Mutating a minibinder against pikachurin

Our target is a fibronectin type-III domain of human pikachurin.

Target sequence: PPLDIKLGALNCTAFSIQWKMPRHPGSPILGYTVFYSEVGADKSLQEQLHSVPLSRDIPTTEEVIGDLKPGTEYRVSIAAYSQAGKGRLSSPRHVTTLSQ

Starting minibinder sequence: SNNYSPAEIREARKLLITAIILKMAFKMLVSEADSRRKKRAAANRMRKHVDKQRRKVAAARMSPEARREIVAVLDELSALINDVLN

Structure prediction before any mutation:
Amino acid sequence: PPLDIKLGALNCTAFSIQWKMPRHPGSPILGYTVFYSEVGADKSLQEQLHSVPLSRDIPTTEEVIGDLKPGTEYRVSIAAYSQAGKGRLSSPRHVTTLSQ
Amino acid sequence: SNNYSPAEIREARKLLITAIILKMAFKMLVSEADSRRKKRAAANRMRKHVDKQRRKVAAARMSPEARREIVAVLDELSALINDVLN
């Protein structure tokens, strides 16, 4: 799974997530997908995704996930993708958007 | 002939890879879903991502060959989505 995951509220409708490439990927990585859902919601009905290609210009990847509800707790995981498919999903982490 | 900046070439490549990743992610979401309702929910969400990608591809300047390649992937993904919804 991606390494050194840093997750934080950015504002009332967004959070940021930062990560590094997996230590031993096995196959060249094409990019990543961030999976997120509201805590308490049915994950398989509510889970959303945000996909990003690998950026050769930026050694540490950071993305902003917007269009979220204020004051709301989200469960967040991330997986790397290669030609072989989806890699191991990170352990879930939580972030709460700011109120208002 | 066609003179594309390095930034335009990088953007086209990013759009292609994003389309490929979305297709992989959708196939996995559908295979992991244990009900038609969950499969349909995933398909509806993915359709919004496809629409966004198509708009980005339409707005970006790129070679006809790059455009065809990206659109082919998005068309394949749209077909998978439609199979779930119909």
């Amino acid at each position: 799974p991606p390494l050194d995951i840093k997750l934080g509220a950015l504002n009332c409708t967004a959070f940021s997530i930062q990560w590094k490439m997996p230590r031993h990927p096995g196959s060249p990585i094409l990019g990543y997908t961030v999976f997120y859902s509201e805590v308490g919601a049915d994950k398989s009905l509510q889970e959303q995704l945000h996909s990003v290609p690998l950026s050769r210009d930026i050694p540490t990847t950071e993305e902003v996930i917007g269009d979220l509800k204020p004051g709301t707790e989200y469960r967040v995981s991330i997986a790397a993708y290669s030609q072989a498919g989806k890699g191991r999903l990170s352990s879930p982490r939580h972030v709460t958007t700011l109120s208002q | 002939s066609n003179n594309y900046s390095p930034a335009e070439i990088r953007e086209a490549r990013k759009l292609l890879i994003t389309a490929i990743i979305l297709k992989m992610a959708f196939k996995m979401l559908v295979s992991e879903a244990d009900s038609r309702r969950k499969k349909r929910a995933a398909a509806n969400r993915m359709r919004k991502h496809v629409d966004k990608q198509r708009r980005k591809v339409a707005a970006a300047r790129m070679s006809p060959e790059a455009r065809r390649e990206i659109v082919a992937v998005l068309d394949e993904l749209s077909a998978l989505i439609n199979d779930v919804l119909n």

All the structures and outcomes here are predicted rather than measured, so real binding may differ.

We begin by changing the binder's alanine 25 to leucine, and this mutant is expected to be a weaker binder. Ala25, on helix 1, rests against the target's Tyr81. Leucine touches the target's Phe35 and Leu49 instead, so its branched side chain may fit poorly beside the tyrosine. The starting design remains the parent, our best design so far.

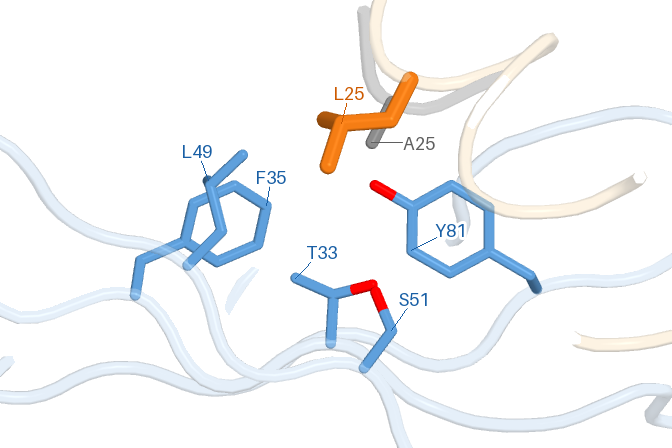
Alanine 25 to leucine, with the old side chain in gray, the new in orange, and target residues, including Phe35, Leu49 and Tyr81, in blue. Here and below, any dashes link polar atoms that lie close in one sampled model; the description keeps to bonds found in a majority of the models.

Changing isoleucine 21 to serine is computed to be strongly unfavorable. Ile21, also on helix 1, lies against the target's Gly31 and Tyr81, and with serine the binder can no longer be placed reliably. A small polar group probably leaves an important hydrophobic space unfilled.

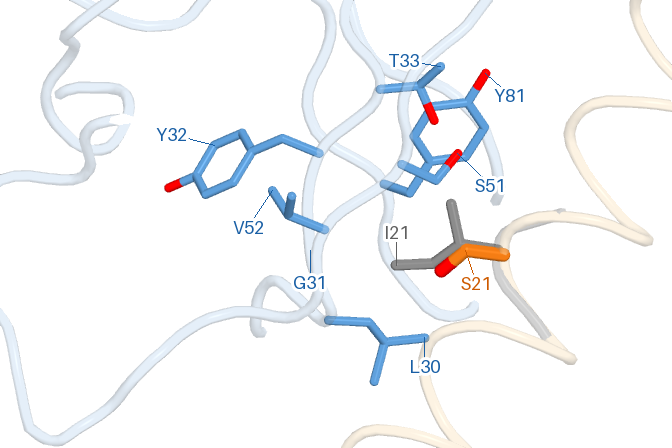
Isoleucine 21 to serine, overlaid on the parent's pose, near target Gly31 and Tyr81.

The next mutant combines methionine 24 to glutamate with histidine 49 to arginine, and is expected to be a much weaker binder. In the parent, Met24 covers the target's Tyr81, Ser82 and Gln83, while His49, on helix 2, meets the target's Leu49. The mutant's position on the target is uncertain. Burying a charge where methionine sat could be costly, but this pair cannot tell us which mutation is responsible.

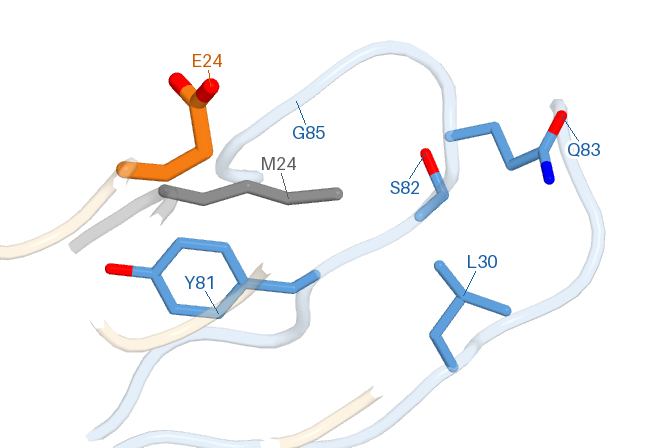
Methionine 24 to glutamate, near target Tyr81, Ser82 and Gln83.

Lysine 14 to isoleucine, on helix 1, is computed to be unfavorable. Both side chains touch the target's Pro53, and the binder's Arg45 even gains a hydrogen bond to the backbone of target Ser44. The contacts don't explain the decline.

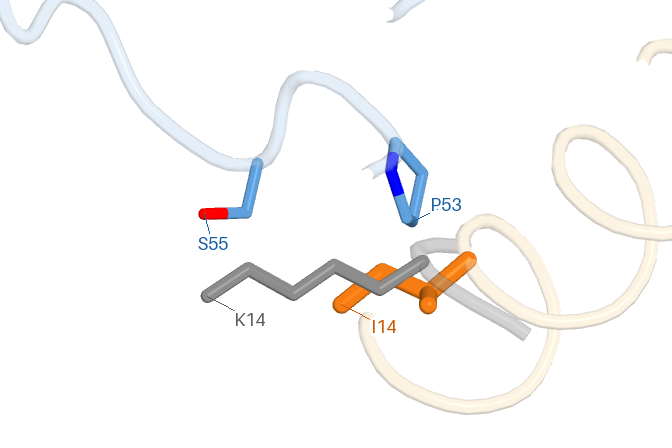
Lysine 14 to isoleucine, near target Pro53 and Ser55.

Now we change alanine 25 to aspartate, and the result is expected to be a much stronger binder. Where alanine only touched the target's Tyr81, aspartate hydrogen-bonds to Tyr81 and Thr33, and sits against both of them and Leu49. The binder also gains contacts from Lys14, Met28 and Leu29 to the target's Ser55, Phe35 and Leu49, respectively. A carboxylate can accept hydrogen bonds from hydroxyl groups, which plausibly explains why it succeeds where leucine did not. This mutant becomes the parent.

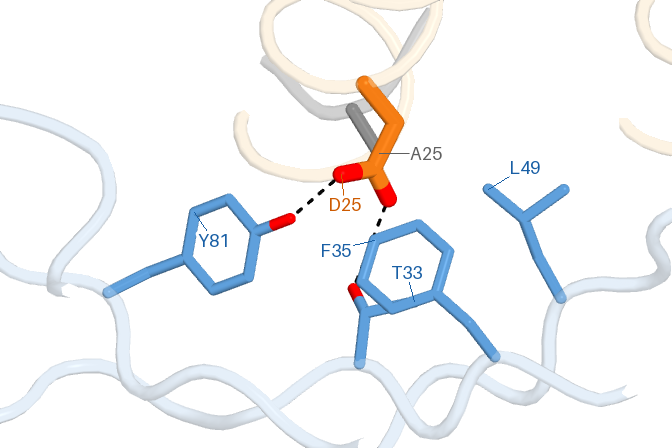
Alanine 25 to aspartate, among target Thr33, Phe35, Leu49 and Tyr81.

Further along helix 1, leucine 29 to valine is computed to be unfavorable. Leucine reaches the target's Leu49, whereas the shorter valine makes no lasting contact. The binder's Asp25 also stops packing against target Thr33, and its Met28 leaves target Phe35, suggesting that leucine helps seat its neighbors.

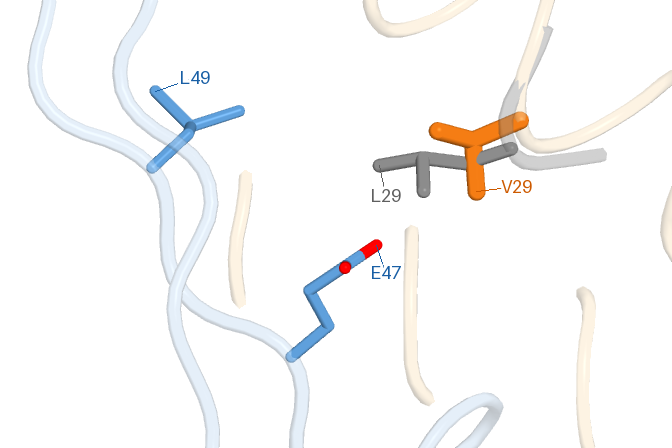
Leucine 29 to valine, near target Glu47 and Leu49.

On its own, histidine 49 to arginine is expected to give a weaker binder. In this parent the histidine only grazes the target's Leu49. Arginine lies against that residue and hydrogen-bonds to its backbone and to target Ser51. Perhaps those bonds don't repay the cost of immobilizing a flexible, charged side chain and stripping away its water.

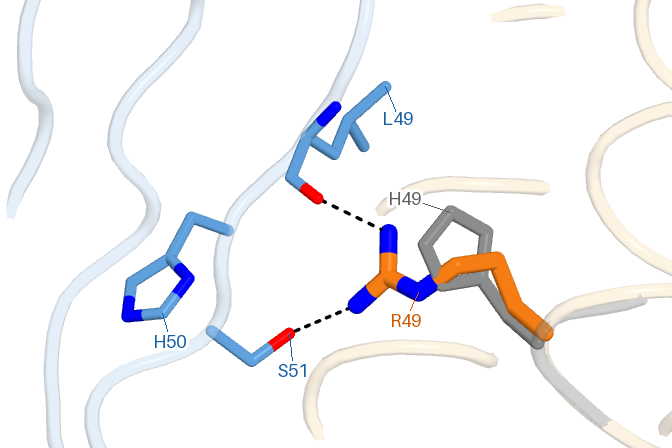
Histidine 49 to arginine, near target Leu49, His50 and Ser51.

Leucine 22 to tyrosine, on helix 1, is computed to be unfavorable. Leucine just brushes the target's Ser51, while tyrosine presses on Leu49 and Ser51 and hydrogen-bonds to the Ser51 backbone. The binder's Asp25, Met46 and His49 gain interactions with that same stretch. The added contacts leave the outcome unexplained, a reminder that a busier interface need not be a better one.

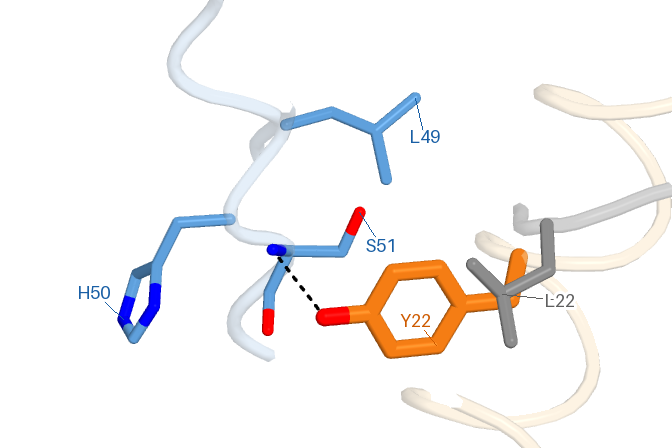
Leucine 22 to tyrosine, near target Leu49, His50 and Ser51.

Next come arginine 10 to serine and isoleucine 21 to methionine, which together are computed to be favorable. Position 10, on helix 1, hardly meets the target's Ser55 with either residue. Met21 keeps isoleucine's contacts with target Gly31 and Tyr81 and extends to Tyr32 and Pro53. Its longer, flexible chain may follow this surface better, although we cannot separate the two mutations. Both are carried forward.

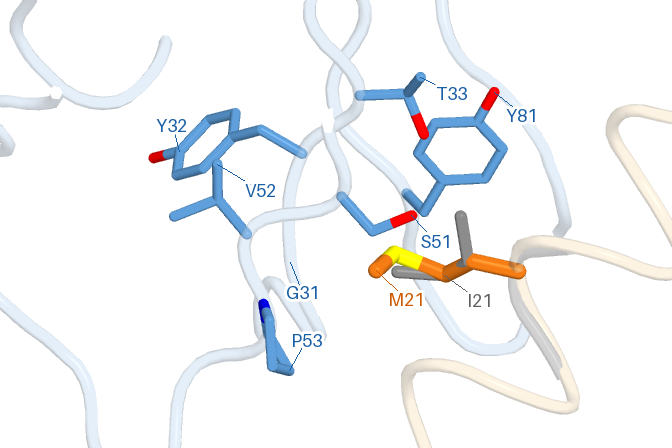
Isoleucine 21 to methionine, near target Gly31, Tyr32, Pro53 and Tyr81.

With alanine 41 to glutamine, on helix 2, the mutant is expected to be a weaker binder. Either residue touches the target's Leu45. Glutamine finds no hydrogen bond to the target, so its polar bulk may be a burden beside that hydrophobic side chain.

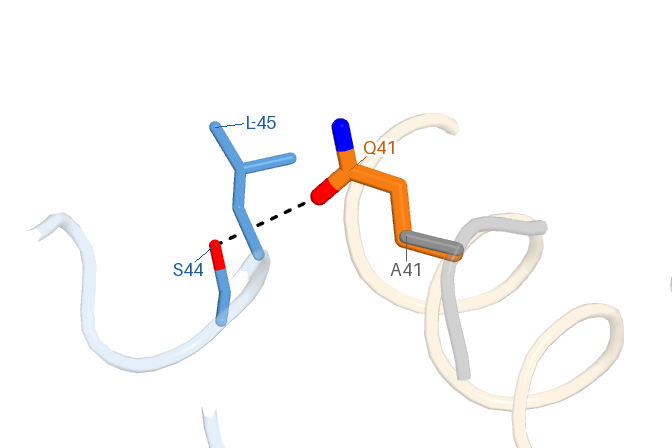
Alanine 41 to glutamine, near target Ser44 and Leu45.

Lysine 14 to glutamine is computed to be unfavorable. Lysine now spans the target's Pro53 and Ser55, but glutamine keeps only Pro53, and the binder's Met21 loses touch with target Tyr32. Lysine's reach or its charge may matter here.

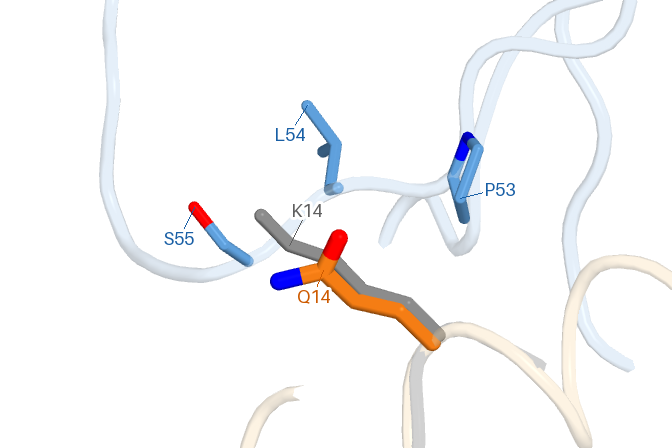
Lysine 14 to glutamine, near target Pro53, Leu54 and Ser55.

At the same position, lysine 14 to valine is expected to make a much weaker binder. Valine also keeps the target's Pro53 and loses Ser55, so the contacts alone don't explain the larger drop. Isoleucine, glutamine and valine are all uncharged and shorter than lysine, and the shortest fares worst, which suggests a preference for a long side chain.

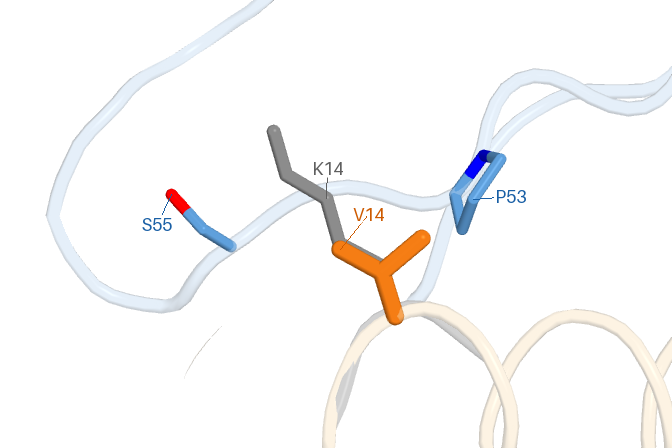
Lysine 14 to valine, near target Pro53 and Ser55.

On helix 2, alanine 42 to valine is computed to be favorable. Alanine has no consistent contact, and valine only skims the target's Ser44. Elsewhere, though, the binder's Lys38 forms a salt bridge with target Asp42, and its Leu22 settles against target Leu49. The benefit may therefore be indirect, with the extra bulk adjusting how the helices sit. We take this mutant as the parent.

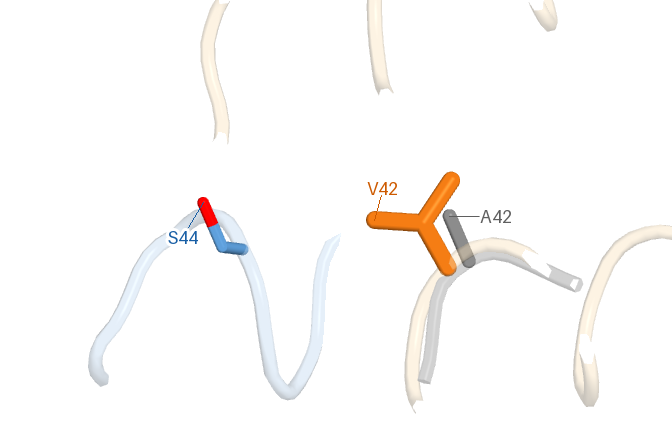
Alanine 42 to valine, near target Ser44.

Asparagine 44 to arginine is computed to be about neutral. Neither side chain engages the target from this spot on helix 2, which probably explains the indifference. We keep the asparagine.

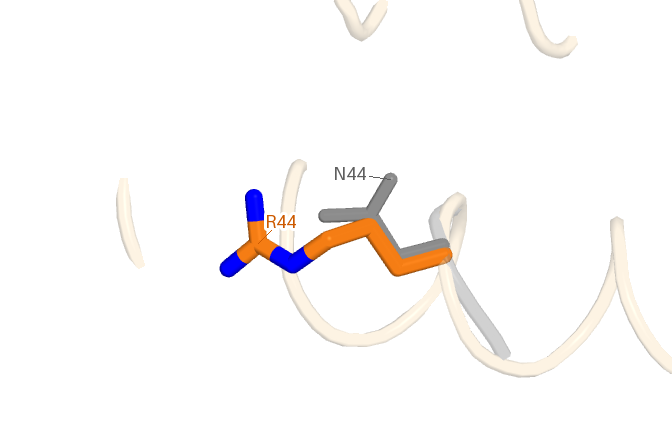
Asparagine 44 to arginine, with no target residue close enough to draw.

Pairing alanine 33 to asparagine with arginine 45 to glycine gives a mutant expected to be a weaker binder. In a binder loop, Asn33 turns alanine's faint contact with target Ser44 into a hydrogen bond. On helix 2, however, Arg45 had hydrogen-bonded to the backbone of target Ser44, Leu45 and Glu47 and lain against Leu45 and Gln46, and glycine does none of this. The binder's Arg37 also leaves target Leu45, while its Asp25 and Leu29 replace Leu22 against target Leu49. Losing the arginine is the likelier cause, and glycine can loosen a helix, but neither mutation is tested alone.

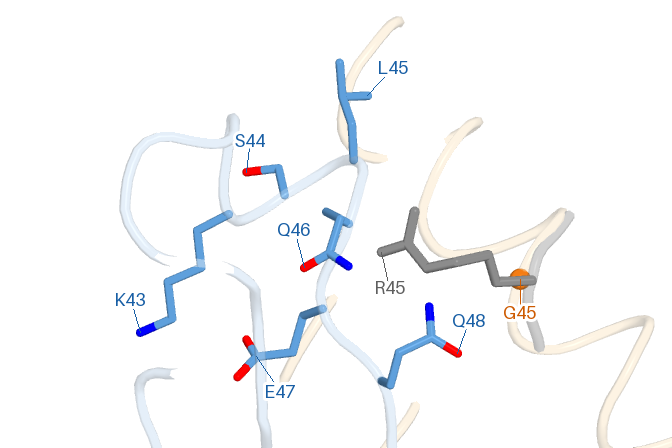
Arginine 45 to glycine, beside the target stretch from Lys43 to Gln48.

Threonine 18 to phenylalanine, on helix 1, is computed to be strongly unfavorable. Threonine sits lightly by the target's Ser51 and Pro53, and phenylalanine leans on both. The binder's Asp25 gains target Leu49, but its Met21 loses target Pro53 and its Leu22 loses Leu49. The large ring seems to crowd out existing packing.

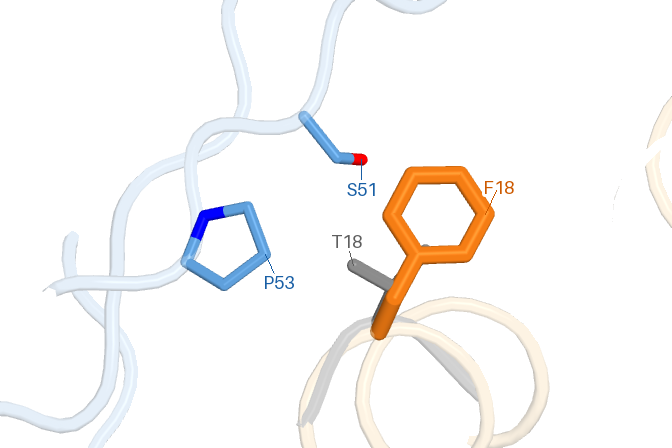
Threonine 18 to phenylalanine, near target Ser51 and Pro53.

A mutant carrying isoleucine 17 to valine and arginine 45 to glutamate is expected to be a weaker binder. Val17, on helix 1, retains the contacts with target Leu30 and Pro53. Glu45 trades arginine's backbone hydrogen bonds and packing for a hydrogen bond to target Gln48, and the binder's Leu22 loses target Leu49. Glutamate cannot donate hydrogen bonds to backbone carbonyls as arginine can, which may explain the result, though the smaller valine could contribute. The parent stays as it is.

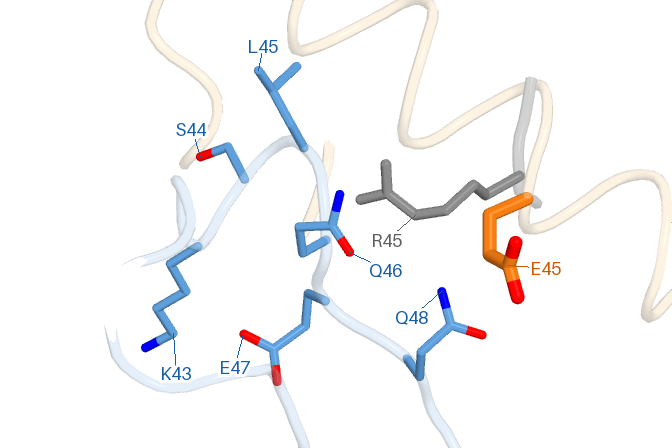
Arginine 45 to glutamate, beside the target stretch from Lys43 to Gln48.

The best design overall therefore carries arginine 10 to serine, isoleucine 21 to methionine, alanine 25 to aspartate and alanine 42 to valine. Its interface is predicted with confidence, and it is expected to be a much stronger binder than the starting design.

Final sequence: SNNYSPAEISEARKLLITAIMLKMDFKMLVSEADSRRKKRAVANRMRKHVDKQRRKVAAARMSPEARREIVAVLDELSALINDVLN

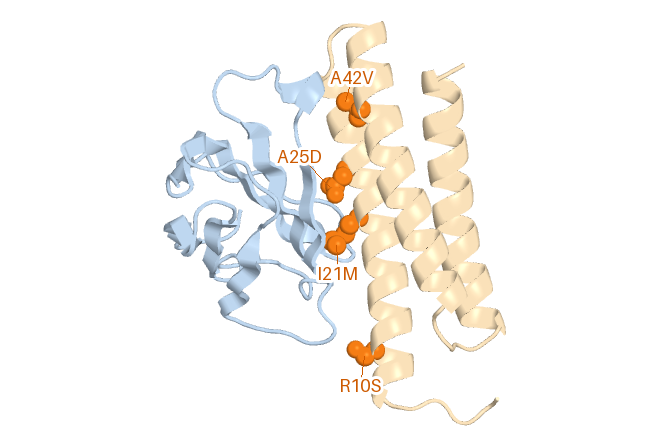
The final complex, with the target in pale blue, the binder in pale orange, and side chains that differ from the start as orange spheres.

So what does this target want from a binder? On helix 1, the predictions favor aspartate at position 25, hydrogen-bonded to the target's Thr33 and Tyr81, with hydrophobic side chains around it. Binder Met21 and Met24 cover target Tyr81, Met28 and Leu29 meet target Phe35, and Ile17 lies on target Leu30 and Pro53. At position 14, they favor a long lysine reaching target Pro53 and Ser55.

On helix 2, they favor Arg45 bonding to the target backbone at Ser44, Leu45 and Glu47, though it was only ever replaced alongside another mutation. They also favor a small alanine at 41 and valine at 42, which comes with a salt bridge from binder Lys38 to target Asp42.

The predictions disfavor shortening the binder's side chains at 14 and 29, a small polar residue at 21, leucine at 25, aromatic rings at 18 and 22, glutamine at 41 and arginine at 49. Several of those mutants add contacts and still fall behind, so fit and matching chemistry appear to matter more than simply touching more of the target.